# Designing an antibody Fv against Halobacillus acylphosphatase

The binder covers a patch of Halobacillus acylphosphatase made of two helical stretches and the loops beside them. The patch offers small polar side chains, several acidic residues, and a loop bearing two prolines and a phenylalanine. Every structure and effect described here is computed, not measured.

Target sequence: MPRKHLVFHGRVQGVGFRATAQSLAKQHSLTGWVKNKEDGTVELEAEGDDQALQSFYEEIKDGPSPFIKIETIDEQHYEDEKGHRKFKVLY

Starting Fv: VH: QVQLVQSGAEVKKPGASVKVSCKAFGYTSLVYTMHWVRQAPGQGLEWVGWIYFLLGDTRYAQKFQGRVTMTRDTSISTAYMELSRLRSDDTAVYYCARSRTSRGMGMDSWGQGTMVTVSS VL: DIQMTQSPSSVSASVGDRVTIACQASQYISNYLNWYQQRPGKAPQLLIYKASNLQSGVPSRFSGSGSGTDFTLTINSLQPEDFATYYCQQGYSMRLTFGGGTKLEIK

The two are predicted to dock like this:
């Protein structure tokens, strides 16, 4: 199963990003995690079907909440999985 | 494919409150914005406010601040708008309308409207 | 709040005509401008989002253009079902506003 690793820059913390991302990931049947980083970014990893990953990426890139302002995204795409079993919010 | 169904018409006296409901059918996501838009007889559209359905955060038009409360119940896919201290110029059709949450997206699904009449 | 000014407030036209409706914002709104059609007795329907994107199911005779403060909706070759009221709406601010509407009537 493919996976994507994403780091979101902008107004992304304290604005419901992690909860929104988890809801979208579950909607697409993706597993992985999302967390706030100390540098003010949000880090996310998702695994699943390649089309589901792309659809999720396009939705979250489009600004999934009226309070979130994404300025840039650091994206890495991998063909191997880490075997995540659910989509978690990490702290 | 999304369908929004609103509660029935209401007749109220000045000073009362009204609560209008809007139930969503055909949804697979909680990640959307529900707007409330009203239209007085023979008049244009007036935005009342929105609620982010997943998390319940709200924004209201300035003229309704302090008189309107928007809530939702995610378990039954229903949004609510309550308007208090009604007056005759609140007489209007009240629509719920959905948009995607990204900035600048349009209201792509609309309820049938709920007539609210405020008369003594 | 951002004020939206539509012009004209009404227009009379014939089937087959080309009509242009203008919308002006009181301040910069990028391309965050949406257009709606409302037929008599019906709820509004989205036509154009983000200034120029045609909503799914909307006929290609509708088009939108503009950015910043000045926007237009164009209807090519009017059809009988196009006689309605048209509204613009800005989505730049967290507090949305509509234009006053433009009523398109049969001549």

Numbering runs sequentially along each chain and follows no antibody convention. At the start, heavy-chain Trp50 and light-chain Met94 lie against target Pro66 and Phe67, and heavy-chain Asp57 and Arg59 also meet that phenylalanine. Heavy-chain Ser29, Val31, Tyr52, Leu54 and Leu55 face the target from Gly16 to Gln27, while heavy-chain Thr101 and Ser102 reach the target loop around Asp62 and Pro64. Each variant is built from and compared with the baseline, the best design so far.

1. Heavy-chain Ser29 to Tyr and Leu54 to Lys are assessed together, and the predicted verdict is a large loss. In the baseline, the serine in CDR-H1 hydrogen-bonds to target Gln27, and the leucine in CDR-H2 rests on target Thr20 and Ser23. The variant has no reliable pose, so either the added bulk or the new charge could be responsible.

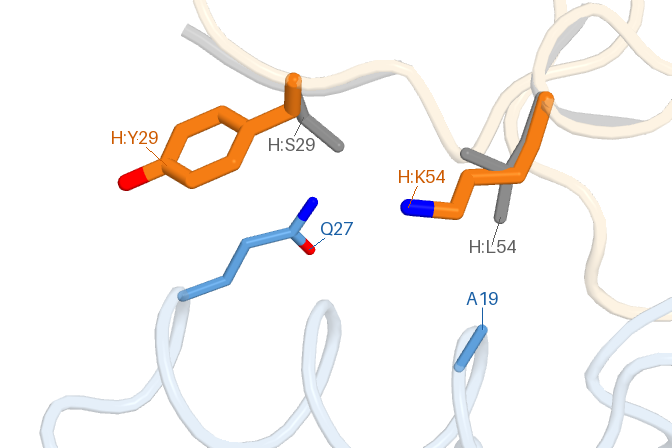
Heavy-chain Ser29 to Tyr and Leu54 to Lys, with the old binder laid onto the new pose, old side chains gray, new ones orange, and target Ala19 and Gln27 blue. Each close-up shows one of several predicted models, with close polar atoms joined by dashes; only those that persist from model to model count as bonds in the text.

2. The sequence containing heavy-chain Leu55 to Phe is predicted to bind far more loosely. The leucine sits against target Gly16, where the lack of a side chain allows a close approach to the backbone. The larger ring cannot be placed with confidence, and the contacts do not explain the loss.

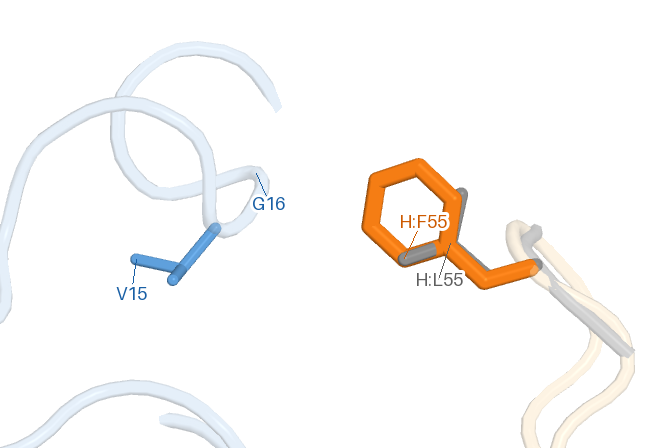
Heavy-chain Leu55 to Phe, superimposed near target Val15 and Gly16.

3. In the model, pairing heavy-chain Leu54 to Val with Arg100 to His likely disfavors complex formation. The arginine, in CDR-H3, only grazes target Glu59, whereas the leucine covers target Thr20 and Ser23. Valine may be too short to do the same, although the pose is uncertain and neither swap is isolated.

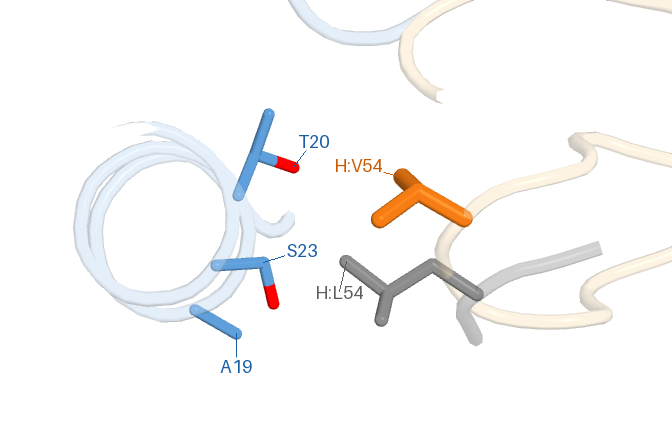
Heavy-chain Leu54 to Val beside target Ala19, Thr20 and Ser23.

4. According to the prediction, heavy-chain Leu54 to Asn with Arg59 to Tyr makes the binder far worse at holding the target. A polar amide replaces the leucine on the target helix, and a rigid ring replaces the flexible arginine against target Phe67. No dependable pose emerges, so either contact may have suffered.

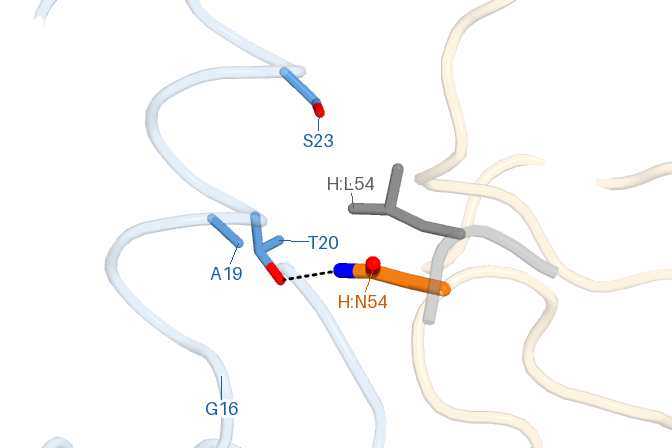
Heavy-chain Leu54 to Asn beside target Gly16, Ala19, Thr20 and Ser23.

5. With heavy-chain Tyr52 to Phe and Asp57 to Glu, the binder is expected to bind much as before. Removing the tyrosine hydroxyl removes a hydrogen bond to target Thr20, but the ring keeps its contact with target Ser65 and adds Pro66. Glutamate meets target Phe67 as aspartate does. The hydrogen bond therefore appears dispensable. The starting design remains the baseline.

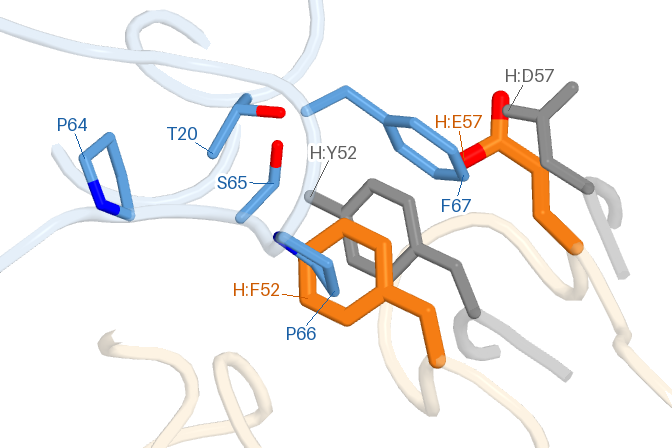
Heavy-chain Tyr52 to Phe and Asp57 to Glu with target Thr20 and Pro64 through Phe67.

6. After heavy-chain Ser102 to Lys, the binder is predicted to bind more loosely. The serine touches target Asp62, so a salt bridge might seem within reach, yet the variant gives no trustworthy pose. The long lysine may fit poorly here despite its complementary charge.

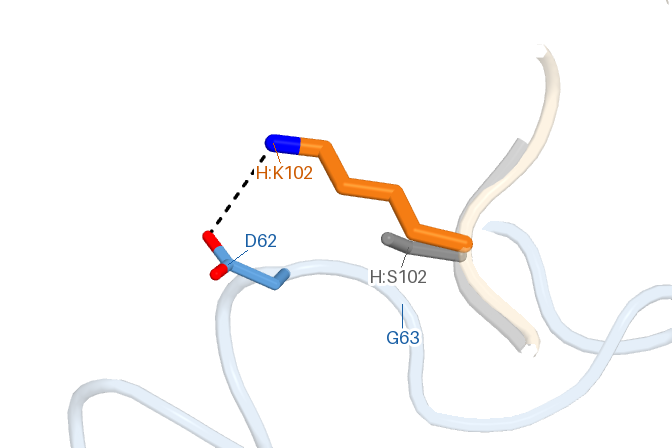
Heavy-chain Ser102 to Lys near target Asp62 and Gly63.

7. For heavy-chain Val31 to Trp, Tyr52 to Leu and Leu54 to Gln, the computed verdict is a large loss. All three original residues contact target Thr20, and they also reach target Leu24, Ser65 and Ser23, respectively. Adding bulk, removing a ring and introducing an amide may together spoil that fit, but the new arrangement is unresolved.

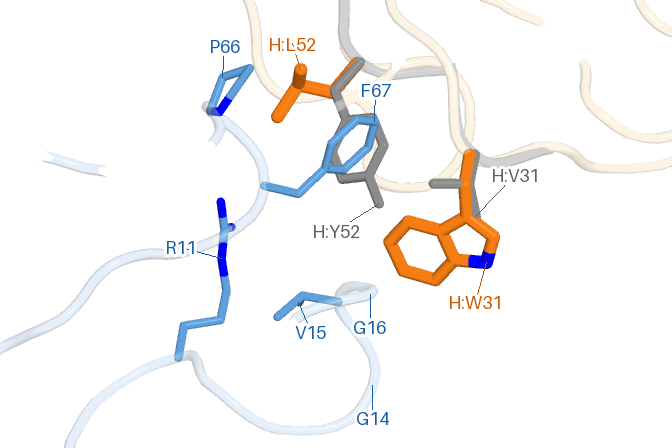
Heavy-chain Val31 to Trp and Tyr52 to Leu, superimposed with target Arg11, Gly14 through Gly16, Pro66 and Phe67 in view.

8. The sequence carrying heavy-chain Leu54 to His and Asp57 to Phe is modelled as binding far more loosely. Rings replace the residues lying on the target helix and on target Phe67. Aromatic partners can stack only when the geometry allows, and no reliable pose supports that here. Either swap could account for the loss.

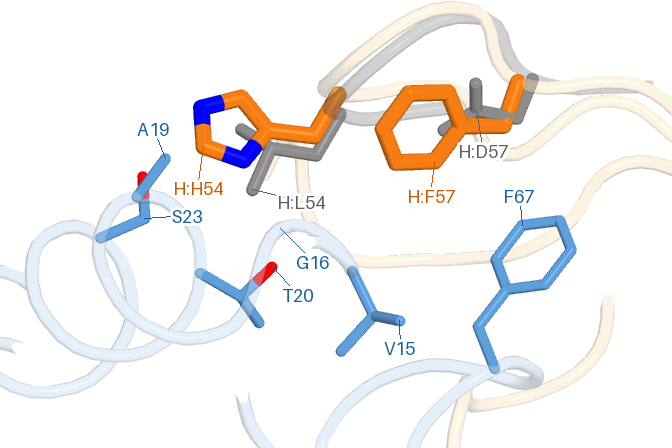
Heavy-chain Leu54 to His and Asp57 to Phe with target Gly16, Thr20, Ser23 and Phe67.

9. Heavy-chain Thr101 to Pro is predicted to favor complex formation. The threonine hydrogen-bonds to the backbone of target Pro64 and touches Pro66, while the proline nestles against target Glu59 and Pro64. Nearby, heavy-chain Ser102 gains a hydrogen bond to the backbone of target Glu58, heavy-chain Met105 reaches target Pro66, and light-chain Lys50 forms a salt bridge with target Asp62. Heavy-chain Val31 loses touch with target Thr20. Proline restricts the backbone and may hold CDR-H3 in a shape that helps its neighbors engage. This variant becomes the baseline.

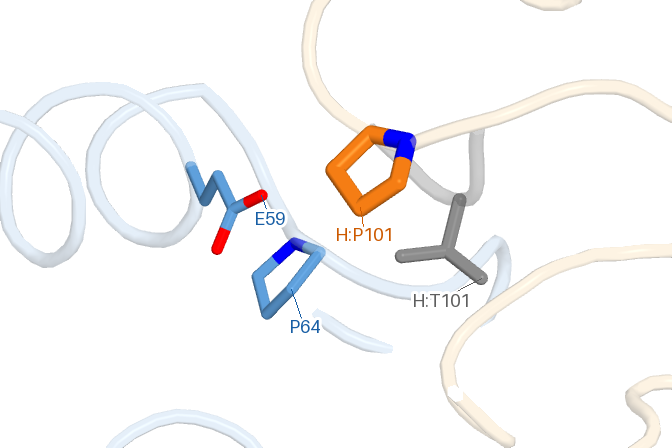
Heavy-chain Thr101 to Pro, superimposed beside target Glu59 and Pro64.

10. By prediction, heavy-chain Trp50 to Ile with Ser102 to Asn leaves the binder about as good at holding the target. Isoleucine keeps target Pro66 but loses Phe67, which heavy-chain Tyr52 now touches. Asparagine trades the backbone hydrogen bond at target Glu58 for contact with Asp62. These changes may offset one another, and neither swap is kept.

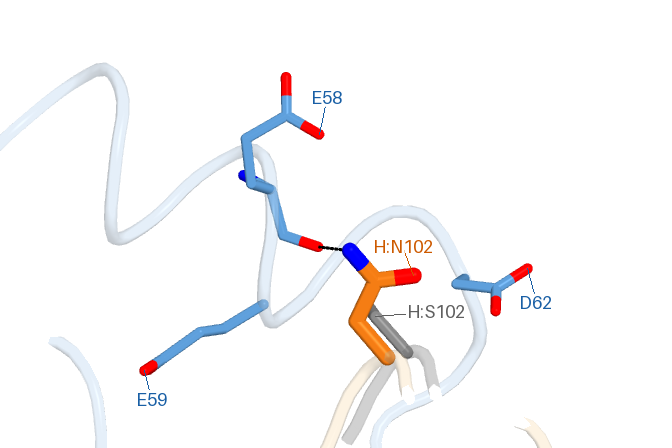
Heavy-chain Ser102 to Asn near target Glu58, Glu59 and Asp62.

11. Heavy-chain Tyr52 to Gln and Leu55 to Ile, with light-chain Met94 to Val, are expected to make binding far worse. The original residues contact target Thr20 and Ser65, Gly16, and Phe67, respectively. Losing the aromatic ring is a plausible cause, but three swaps and an uncertain pose prevent a firm assignment.

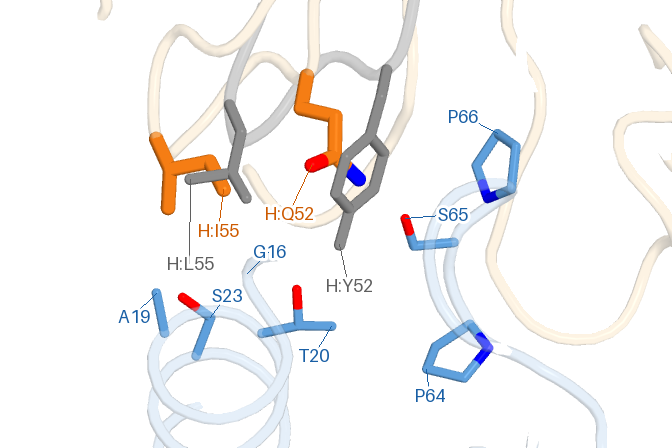
Heavy-chain Tyr52 to Gln and Leu55 to Ile with target Gly16, Thr20, Ser65 and Pro66.

12. After heavy-chain Thr33 to Arg, Asp57 to Arg and Pro101 to Lys, the binder is predicted to bind far more loosely. The threonine just brushes target Pro66, the aspartate meets target Phe67, and the proline lies on target Glu59 and Pro64. Three long, positive side chains may crowd this surface, and the proline's restraint is gone. Their own contacts cannot be established.

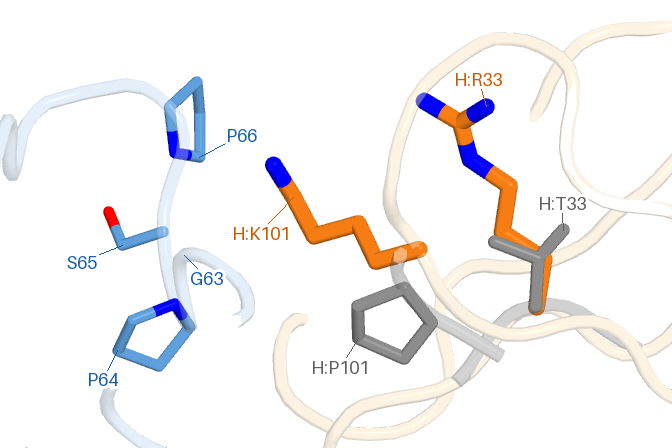
Heavy-chain Pro101 to Lys and Thr33 to Arg, superimposed near target Gly63 through Pro66.

13. Heavy-chain Ser29 to His with light-chain Met94 to Val receives a roughly neutral predicted verdict. Histidine leans on target Gln27 in place of the hydrogen bond. The shorter valine, in CDR-L3, gives up target Phe67 and only skims Pro66. Both positions seem to have some latitude, and the baseline stands.

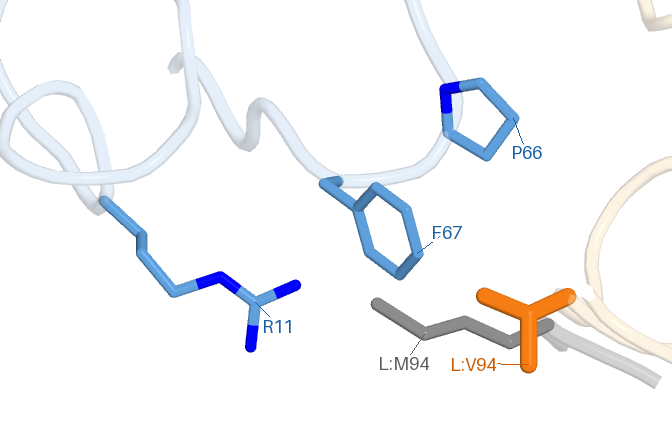
Light-chain Met94 to Val near target Arg11, Pro66 and Phe67.

14. The sequence containing heavy-chain Arg100 to Lys and light-chain Tyr32 to Lys is predicted to bind more tightly. Neither position has a consistent target contact before or after, and heavy-chain Ser102 loses its hydrogen bond to target Glu58, so contacts do not explain the gain. The added positive charge might attract target Glu58, Glu59 and Asp62 from a distance. Both swaps enter the baseline.

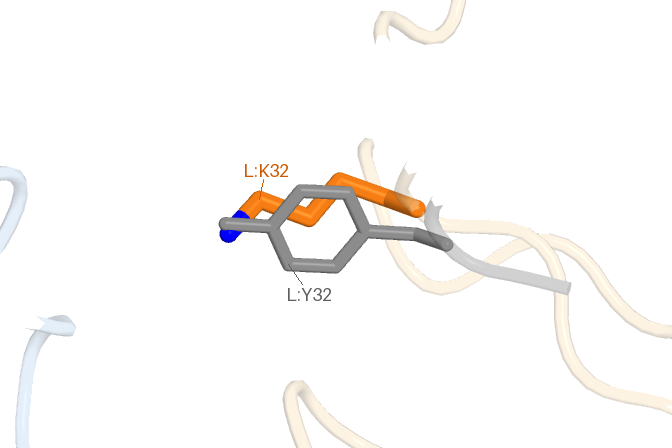
Light-chain Tyr32 to Lys, with no target residue close enough to be drawn.

15. Combining heavy-chain Ser29 to Gly, Tyr52 to Phe and Leu55 to Phe is expected to favor complex formation. Hydrogen bonds to target Gln27 and Thr20 disappear, but packing spreads. Heavy-chain Phe52 covers target Ser65 and Pro66, heavy-chain Phe55 spans target Gly16 and Ala19, and heavy-chain Val31 gains target Thr20, Ser23 and Pro64. The same Leu55 swap fares badly alone in variant 2, so its effect appears to depend on the accompanying swaps or those adopted since. All three are carried forward, and none can be credited separately.

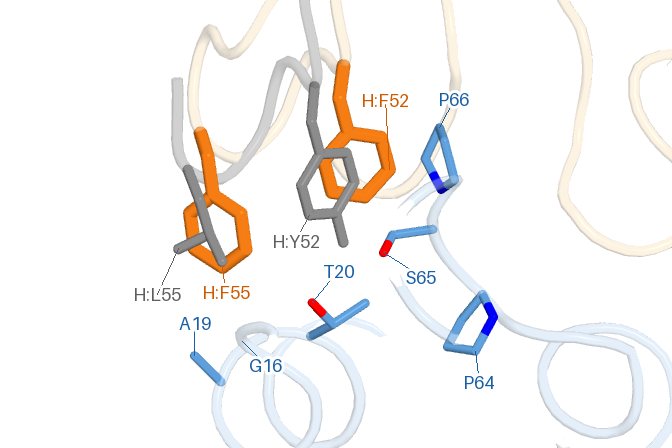
Heavy-chain Tyr52 to Phe and Leu55 to Phe with target Gly16, Ala19, Thr20 and Pro64 through Pro66.

16. According to the prediction, heavy-chain Asp57 to Glu makes the binder little better or worse at holding the target. Both side chains rest against target Phe67, so the extra methylene seems to be tolerated without benefit. The baseline keeps aspartate.

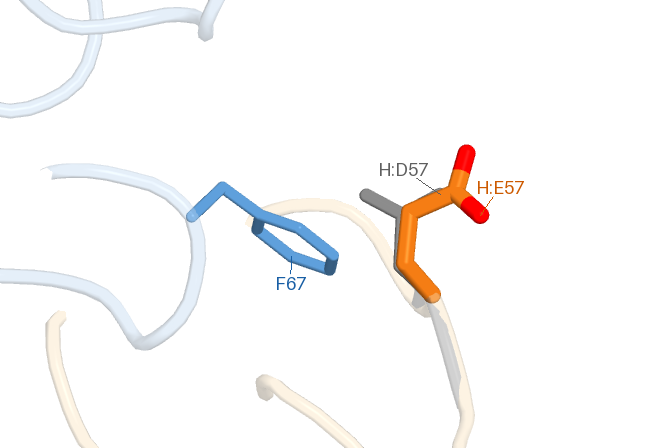
Heavy-chain Asp57 to Glu beside target Phe67.

17. With heavy-chain Phe52 to Ser and Pro101 to Tyr, plus light-chain Met94 to Leu, the binder is expected to bind far worse. The three original residues together cover target Pro64 through Phe67. Serine removes a ring, tyrosine replaces a compact restraint with bulk, and leucine adds a branch. Any of these may disturb the fit, and no secure pose distinguishes them. The swaps are discarded.

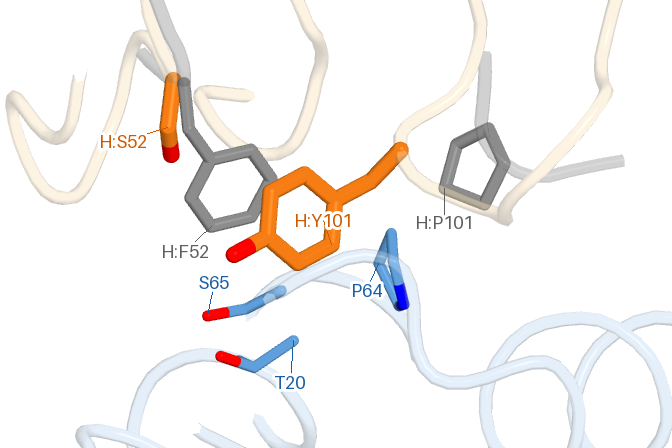
Heavy-chain Pro101 to Tyr and Phe52 to Ser, superimposed near target Thr20, Pro64 and Ser65.

The best design is variant 15, predicted to bind far better than the start. It carries heavy-chain Ser29 to Gly, Tyr52 to Phe, Leu55 to Phe, Arg100 to Lys and Thr101 to Pro, along with light-chain Tyr32 to Lys.

Final Fv: VH: QVQLVQSGAEVKKPGASVKVSCKAFGYTGLVYTMHWVRQAPGQGLEWVGWIFFLFGDTRYAQKFQGRVTMTRDTSISTAYMELSRLRSDDTAVYYCARSKPSRGMGMDSWGQGTMVTVSS VL: DIQMTQSPSSVSASVGDRVTIACQASQYISNKLNWYQQRPGKAPQLLIYKASNLQSGVPSRFSGSGSGTDFTLTINSLQPEDFATYYCQQGYSMRLTFGGGTKLEIK

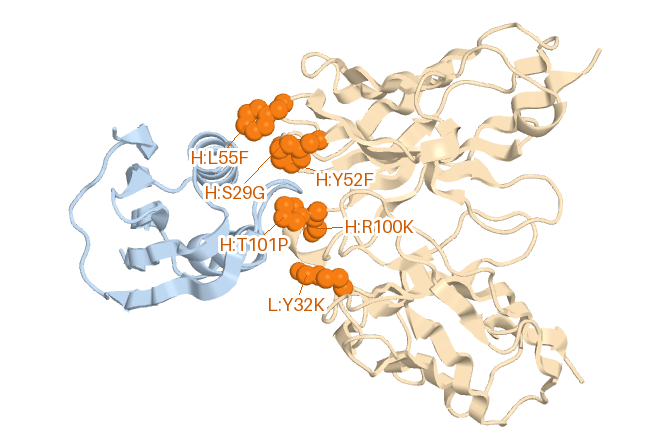
The final complex, with the target pale blue, the binder pale orange, and side chains that differ from the start as orange spheres.

The predictions favor a closely fitted, largely nonpolar surface over target Pro64 through Phe67. Heavy-chain Pro101, from the only swap predicted to help by itself, and an aromatic ring at heavy-chain position 52 appear central. Heavy-chain Trp50 and Met105 and light-chain Met94 add packing, and either Asp or Glu serves at heavy-chain position 57. From target Gly16 to Leu24, the favored partners are heavy-chain Val31 and Leu54, with Phe55 suitable in the final context. At the acidic edge, light-chain Lys50 pairs with target Asp62, and the small heavy-chain Ser102 hydrogen-bonds to target Glu59.

The predictions discourage lysine at heavy-chain position 102, even though it faces an acid. They also argue against replacing heavy-chain Leu54 or Pro101, or removing the ring at heavy-chain position 52. Every variant that does so loses ground, although each carries other swaps that may share the blame.